Designing a minibinder against an SseB N-terminal domain protein

The target is an SseB N-terminal domain-containing protein from Micavibrio aeruginosavorus.

Target sequence: MSTPDSDNANDNAPPLEELMMLAALDENATMAFYDALVGATVFVPGAVTGQTEDGPELELHVWQADDDSSFIPVFTSEALLEEATEGDPVPYLSFVMRDLLAAIDDAAITINPESDISLTLEPDEVQELLNAIIDDSEDDDDEE

The binder is an 82-residue miniprotein.

Starting design: GLEADITAAAEGGRIRFDILLRDEDGEEYDVEFEAVPPPPADMSEEERERYLARYAEDMLKLFTPAFLEKLLAVERRAAAAR

Computed backbone of the complex, before any changes:
Amino acid sequence: MSTPDSDNANDNAPPLEELMMLAALDENATMAFYDALVGATVFVPGAVTGQTEDGPELELHVWQADDDSSFIPVFTSEALLEEATEGDPVPYLSFVMRDLLAAIDDAAITINPESDISLTLEPDEVQELLNAIIDDSEDDDDEE
Amino acid sequence: GLEADITAAAEGGRIRFDILLRDEDGEEYDVEFEAVPPPPADMSEEERERYLARYAEDMLKLFTPAFLEKLLAVERRAAAAR
Repeated sequence: MSTPDSDNANDNAPPLEELMMLAALDENATMAFYDALVGATVFVPGAVTGQTEDGPELELHVWQADDDSSFIPVFTSEALLEEATEGDPVPYLSFVMRDLLAAIDDAAITINPESDISLTLEPDEVQELLNAIIDDSEDDDDEE
Repeated sequence: GLEADITAAAEGGRIRFDILLRDEDGEEYDVEFEAVPPPPADMSEEERERYLARYAEDMLKLFTPAFLEKLLAVERRAAAAR
């Protein structure tokens, strides 16, 4: 009757895609989306390269938007990553999103590029999200 | 200090990394990464295992103290917010 799998944000809460859609339409839904996003597992094209002058490096793919701005593509499922790369076997990694945010610096992120529902976080928004996770205004009261 | 215990396990063409972080108060945080490297072409199973082991070895070198500190900060804060 019940599944043996442990739950994650996609299984027990509104699907992340639904929260993205709501956040795109209503800024009051943005915090719910960010809360779900930072705990979600995401998939990011990229690979370790082991033969650089400075030793191994993590090389995440960077894509270009129509206005020549650059972003790191981030996918909420492996199926979406495979669809966006047209089934070509590309290397990728999975992270919980908050850990991905700790790994990147000064970059824009687009979630589910080429999907009908996508969302871009500019570099300052990425930094604000990371800072909110780390610093969560801890000088303010935490109690309601 | 930060202490970290890092393990890697390869299965099904994927490599899972489990990082157990411990802060100076003794609190522990578990971080998981998974890598799906380029698919091995004409490789025997034994060659694929060696390829994945090399990939995992290179990935482990990326877990520098500076990166582990960033992971700890994020995970510590997320746990407190829950």

The site centres on an exposed strand edge of the target around Tyr92 to Phe95. Val48 and Pro56 lie to one side, while helices carrying Arg98, Asp99 and Ile133 lie to the other. Every structure and outcome here comes from computer prediction, with nothing measured at the bench. Each mutant is built from, and compared with, the best design so far, called the incumbent.

1. Problem: What does D58Y do in the binder's first helix? Solution: The mutant is predicted to bind far worse. Asp58 rests against target Pro56, whereas tyrosine only grazes Pro56 and Val48. Binder Ala35 also loses target Leu93, and binder Tyr55 stops packing against Val48. The rigid ring seems to fit poorly and unsettle its neighbours.

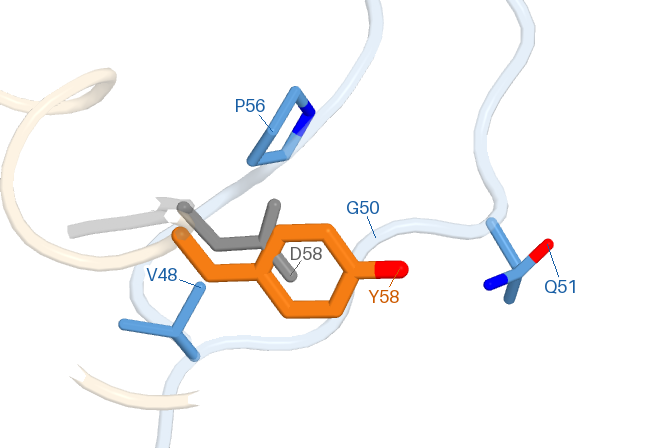
D58Y near target Val48 and Pro56, with the old side chain gray, the new one orange and target residues blue. Only one of the repeated predictions is pictured each time, with dashes for its possible hydrogen bonds; a bond that most other predictions lack is treated as absent in the text.

2. Problem: How do R14Q, E32K, A73S and E75D fare together? Solution: They are predicted to be very damaging. In the incumbent, Arg14 and Glu75 form salt bridges with target Glu78 and Arg98 respectively, Ala73 touches target Ile134, and Glu32 has no steady partner. Losing arginine's charge and shortening the glutamate could weaken those bridges, but the mutant cannot be placed reliably, so the cause stays open.

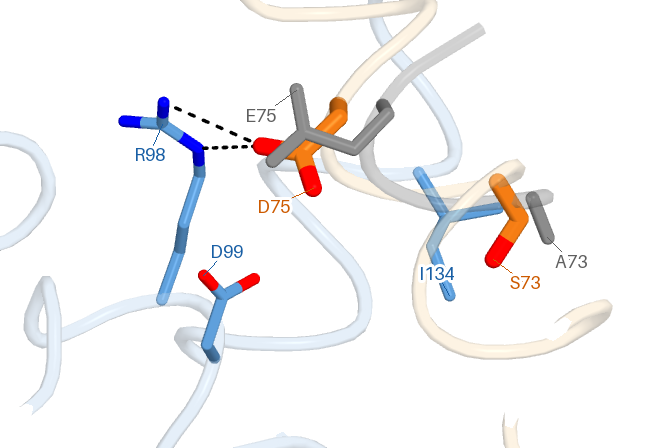
E75D and A73S beside target Arg98, Asp99 and Ile134.

3. Problem: What comes of combining R14K, V36L, F67Y and A73M? Solution: Predicted binding is about the same, and the incumbent stays. Lys14 keeps the salt bridge to target Glu78 and hydrogen-bonds to target Tyr92. Leu36 preserves the backbone pairing with Tyr92, and Met73 still touches target Ile134. Tyr67 retains phenylalanine's contact with target Ala103, adding Ala102 and a hydrogen bond to the Asp99 backbone. Extra contacts need not bring a net gain.

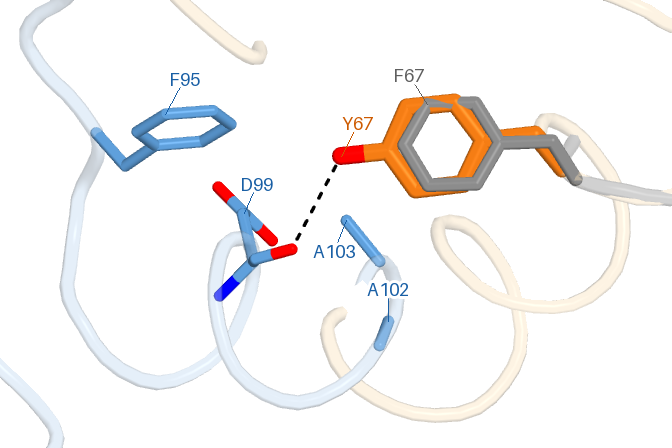
F67Y with target Phe95, Asp99, Ala102 and Ala103.

4. Problem: What happens with A35M, in the binder's third strand? Solution: The modelled interaction gets weaker. Alanine touches target Leu93, while methionine also reaches Ala47 and Val48, and the binder shifts. Binder Phe17, Val31 and Phe33 gain contacts, but Tyr55 loses its hold on target Val48 and Glu34 loses a hydrogen bond to target Ser94. The longer side chain probably crowds a space suited to a small one.

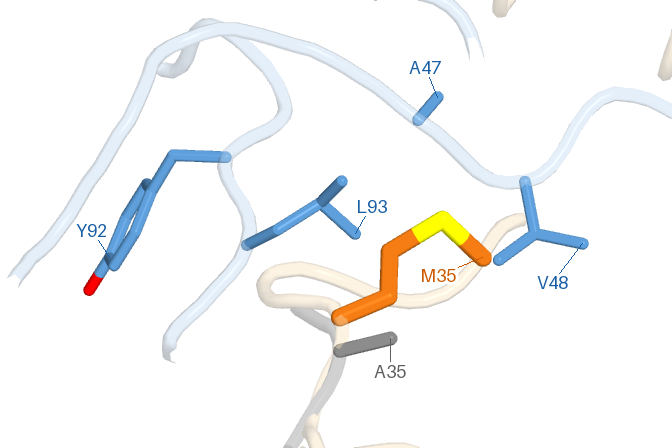
A35M among target Ala47, Val48, Tyr92 and Leu93.

5. Problem: How does Y55L affect the first helix? Solution: This replacement is predicted to destabilize the complex greatly. Tyrosine lies against target Ala47 and Val48 and hydrogen-bonds to the Val48 backbone. Leucine, shorter and without a hydroxyl, hardly reaches Val48. Binder Ala35 and Met59 also lose target Leu93, and Asp58 loses target Pro56, suggesting that the tyrosine anchors this whole side.

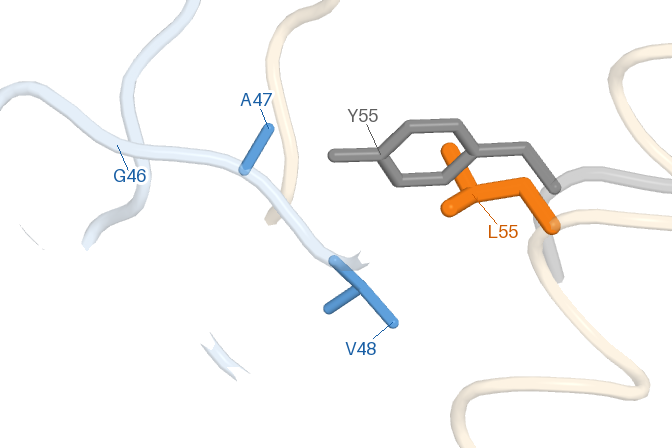
Y55L next to target Gly46, Ala47 and Val48.

6. Problem: What is the effect of M59E, V74Y, R77Y and R82E? Solution: The mutant underperforms badly in silico. The incumbent's Met59 sits against target Val48 and Leu93, Val74 and Arg77 meet target Ile133 and Ile134, and Arg82 makes no lasting contact. No dependable pose emerges for the mutant. Burying a charge at position 59 or crowding the second helix with rings could each be responsible.

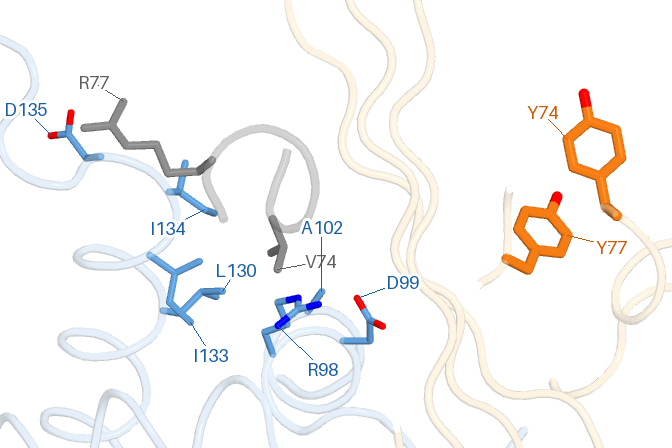
V74Y and R77Y, overlaid on the earlier pose, near target Arg98, Ile133 and Ile134.

7. Problem: What does F33I do in the third strand? Solution: It is predicted to bind better and becomes the incumbent. Phenylalanine touches target Phe95 and Asp99; isoleucine keeps only Phe95, while binder Val31 picks up Asp99. Binder Glu34 loses a hydrogen bond to target Ser94, and Lys70 eases away from target Ala102. The contacts alone don't explain the gain, though a compact, beta-branched side chain may suit this strand.

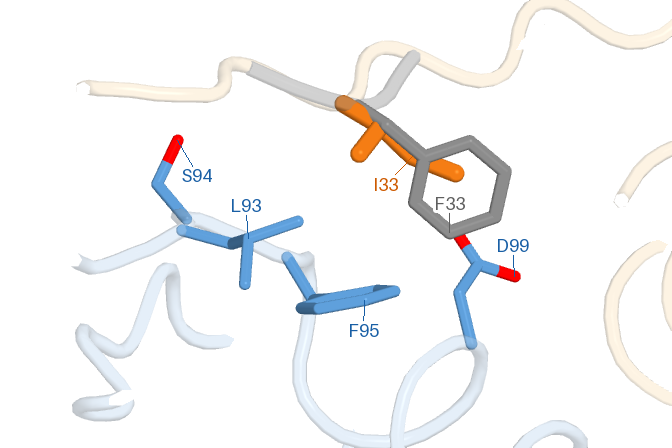
F33I facing target Leu93, Ser94, Phe95 and Asp99.

8. Problem: How does the new incumbent respond to R14Y, D58Y, L62H and L71M? Solution: The modelled interaction becomes much weaker. Tyr14 gives up arginine's bonds to target Glu78 and Tyr92. His62 hydrogen-bonds to the backbone of target Leu58 but abandons leucine's packing with target Val48, Pro56 and Glu57. Tyr58 touches Val48 and Pro56, and Met71 stays on target Asp99. Lost charge pairing and lost nonpolar packing are both plausible causes, as is D58Y, given mutant 1.

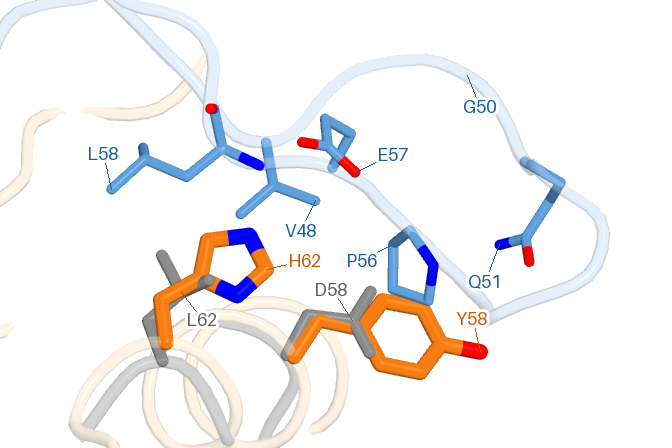
L62H and D58Y around target Val48, Pro56, Glu57 and Leu58.

9. Problem: What about D58H, M59L, L62I and E75M? Solution: Predicted binding is far worse, and the model finds no convincing arrangement. In the incumbent, the first three positions cover the target patch formed by Val48, Pro56 and Leu93, while Glu75 pairs with target Arg98. Reshaping that packing while removing the charge may be too much, but the effects cannot be separated.

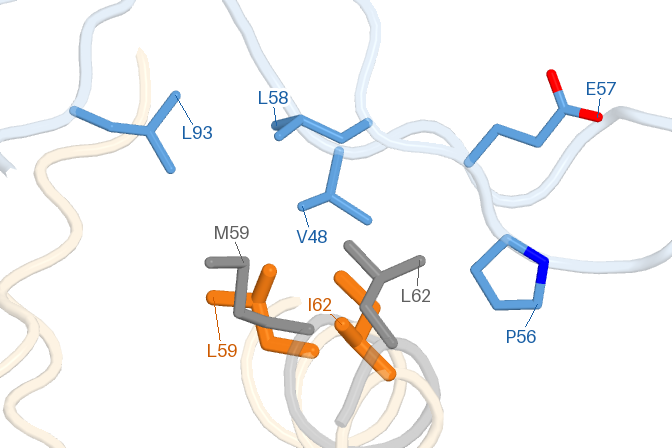
L62I and M59L, superimposed on the earlier pose, with target Val48, Pro56, Leu58 and Leu93.

10. Problem: How does D58L fare on its own? Solution: It is predicted to be tolerated, with no clear gain, and is not kept. Leucine adds target Val48 to aspartate's contact with Pro56. Elsewhere, binder Pro38 gains target Val90, and Arg14 loses its hydrogen bond to target Tyr92. Position 58 apparently needs no charge and accommodates leucine more easily than tyrosine.

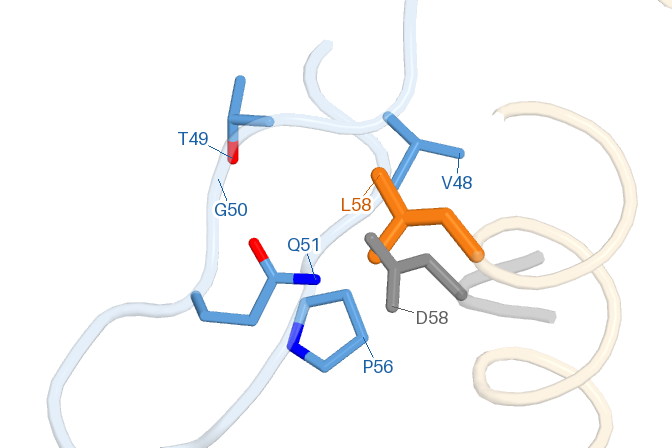
D58L alongside target Val48, Thr49, Gly50 and Pro56.

11. Problem: What follows from K61E, a charge reversal in the first helix? Solution: The modelled interaction is essentially unchanged, so the incumbent remains. Lysine and glutamate both lean on target Pro56. The contact probably uses the side chain's hydrocarbon stem, leaving the charge at its tip unimportant.

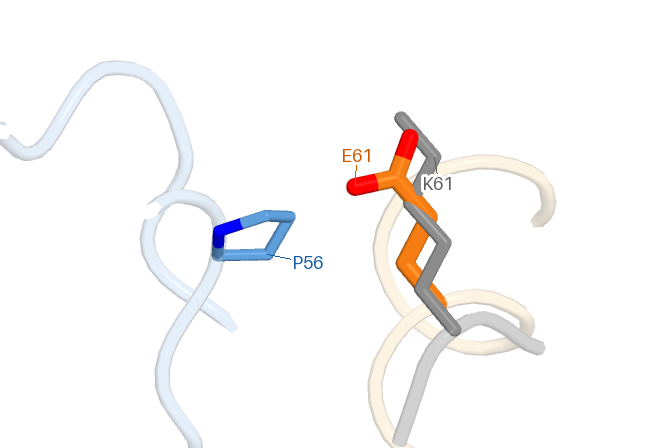
K61E beside target Pro56.

12. Problem: What do I33W, Y55E, L62F and K70S do together? Solution: They are predicted to destabilize the complex severely, and no trustworthy pose results. The incumbent's Ile33 meets target Phe95, Tyr55 and Leu62 both contact target Val48, and Lys70 just brushes target Ala102. Losing Tyr55 is a reasonable suspect after mutant 5, as is tryptophan's bulk, but neither is isolated here.

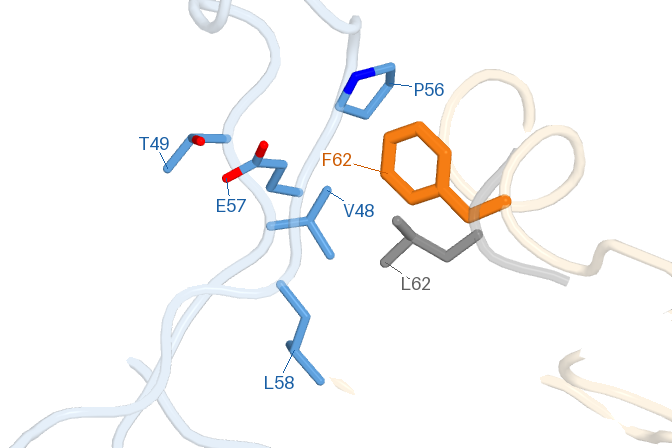
L62F, laid onto the earlier pose, near target Val48, Pro56, Glu57 and Leu58.

13. Problem: How does E75W play out in the second helix? Solution: The mutant is predicted to bind worse. Glutamate forms a salt bridge with target Arg98, although it sits near the like-charged Asp99. Tryptophan still packs against Arg98 and hydrogen-bonds to Asp99, but cannot pair charges. The bridge seems to be worth more than the new bond and any relief from repulsion.

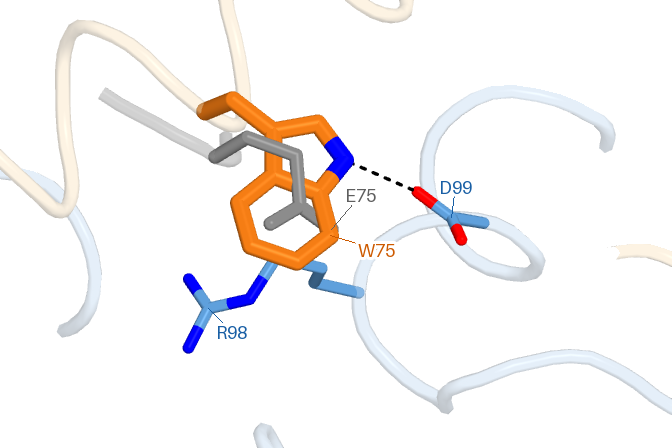
E75W with target Arg98 and Asp99.

14. Problem: What results from E32L, P38R, D58L and L62F? Solution: The mutant outperforms the incumbent in silico and takes its place. Where proline touches target Pro91, Arg38 spans Pro89 to Pro91, hydrogen-bonds to the Val90 backbone and forms a salt bridge with target Glu82. Binder Leu58 extends beyond target Pro56 to Val48, Thr49 and Gly50. Phe62 keeps leucine's partners, and position 32 remains marginal. Binder Arg14 loses its bond to target Tyr92, and Tyr55 stops packing on Val48. Broader coverage may explain the gain, but no single replacement can claim it.

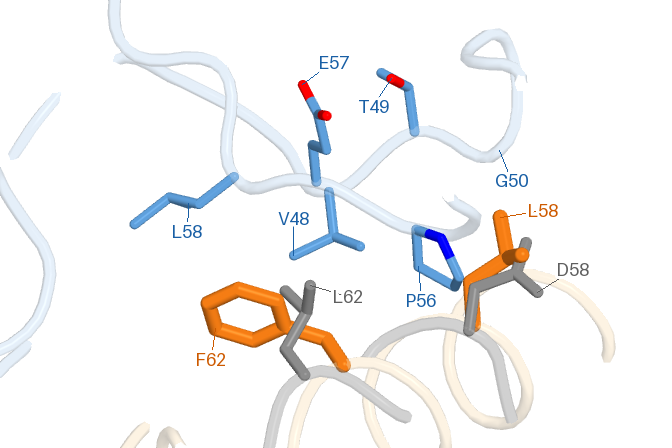
L62F and D58L against target Val48 to Gly50 and Pro56 to Leu58.

15. Problem: What does R38M do in the loop after the third strand? Solution: Predicted binding holds about level, and Arg38 stays. Methionine gives up the bonds to target Glu82 and Val90 but still lies along Pro89 to Pro91, adding Tyr92. Binder Leu58 loses target Thr49. The salt bridge looks dispensable when a long side chain covers this stretch.

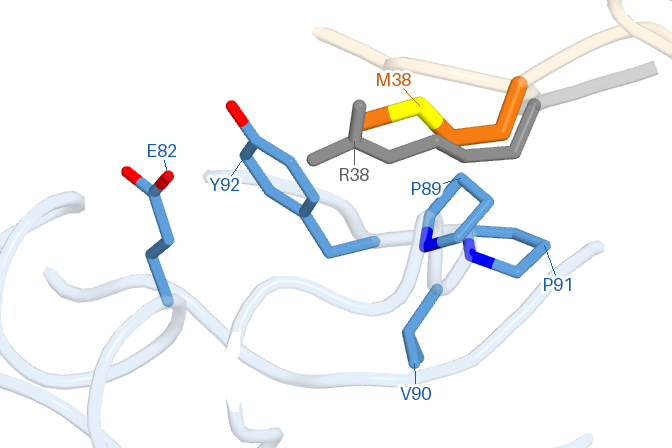
R38M near target Glu82 and Pro89 to Tyr92.

16. Problem: How do R14L, L32I, I33M and V74A fare? Solution: The combination is predicted to be damaging. Leu14 loses the salt bridge to target Glu78, and Ala74 only skims the surface where valine packs against target Arg98 and Ile134. Ile32 stays peripheral, Met33 keeps target Phe95, and binder Glu34 regains a hydrogen bond to target Ser94. The missing charge and reduced packing are likely causes, though their shares are unknown.

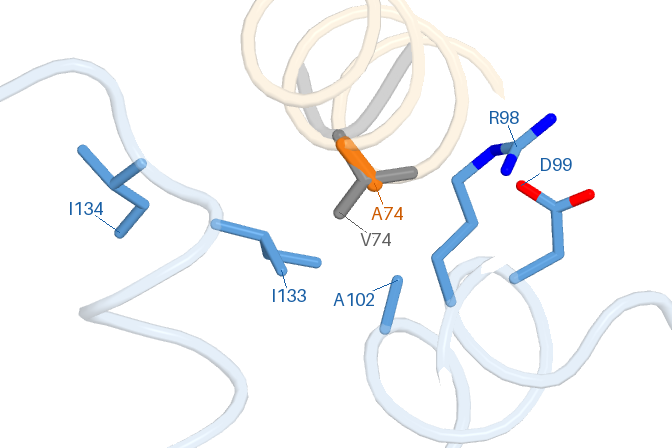
V74A facing target Arg98, Asp99, Ala102, Ile133 and Ile134.

The best design overall is mutant 14, carrying F33I together with E32L, P38R, D58L and L62F. It is predicted to bind far better than the start, with a confidently modelled interface.

Final design: GLEADITAAAEGGRIRFDILLRDEDGEEYDVLIEAVPRPPADMSEEERERYLARYAELMLKFFTPAFLEKLLAVERRAAAAR

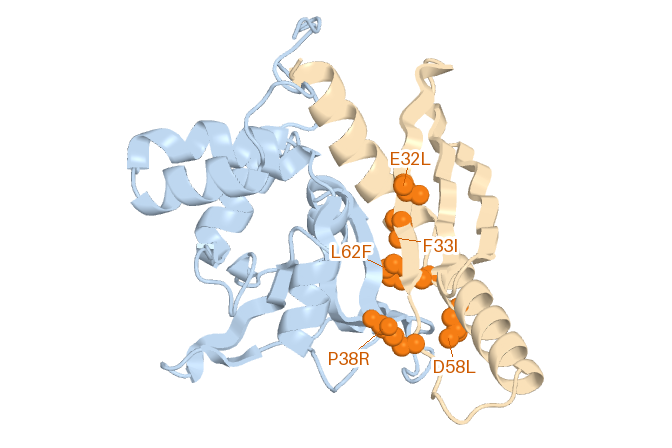
The whole final complex, with the target pale blue, the binder pale orange and side chains that differ from the start as orange spheres.

The predictions favor a binder whose Glu34 and Val36 pair backbones with target Ser94 and Tyr92. Along that strand, they prefer compact side chains: isoleucine at binder position 33 and alanine at 35. Around target Val48 and Pro56, they favor tyrosine at binder position 55, with nonpolar Leu58, Met59 and Phe62 nearby. They also favor glutamate at 75, opposite target Arg98. Less certainly, because the evidence comes from combined replacements, they favor a positive residue at 14 for target Glu78 and valine at 74 against target Ile134. Position 38 accepts arginine or methionine, and 61 takes either charge. The clearest things to avoid are methionine at 35, leucine at 55, tyrosine at 58 and tryptophan at 75.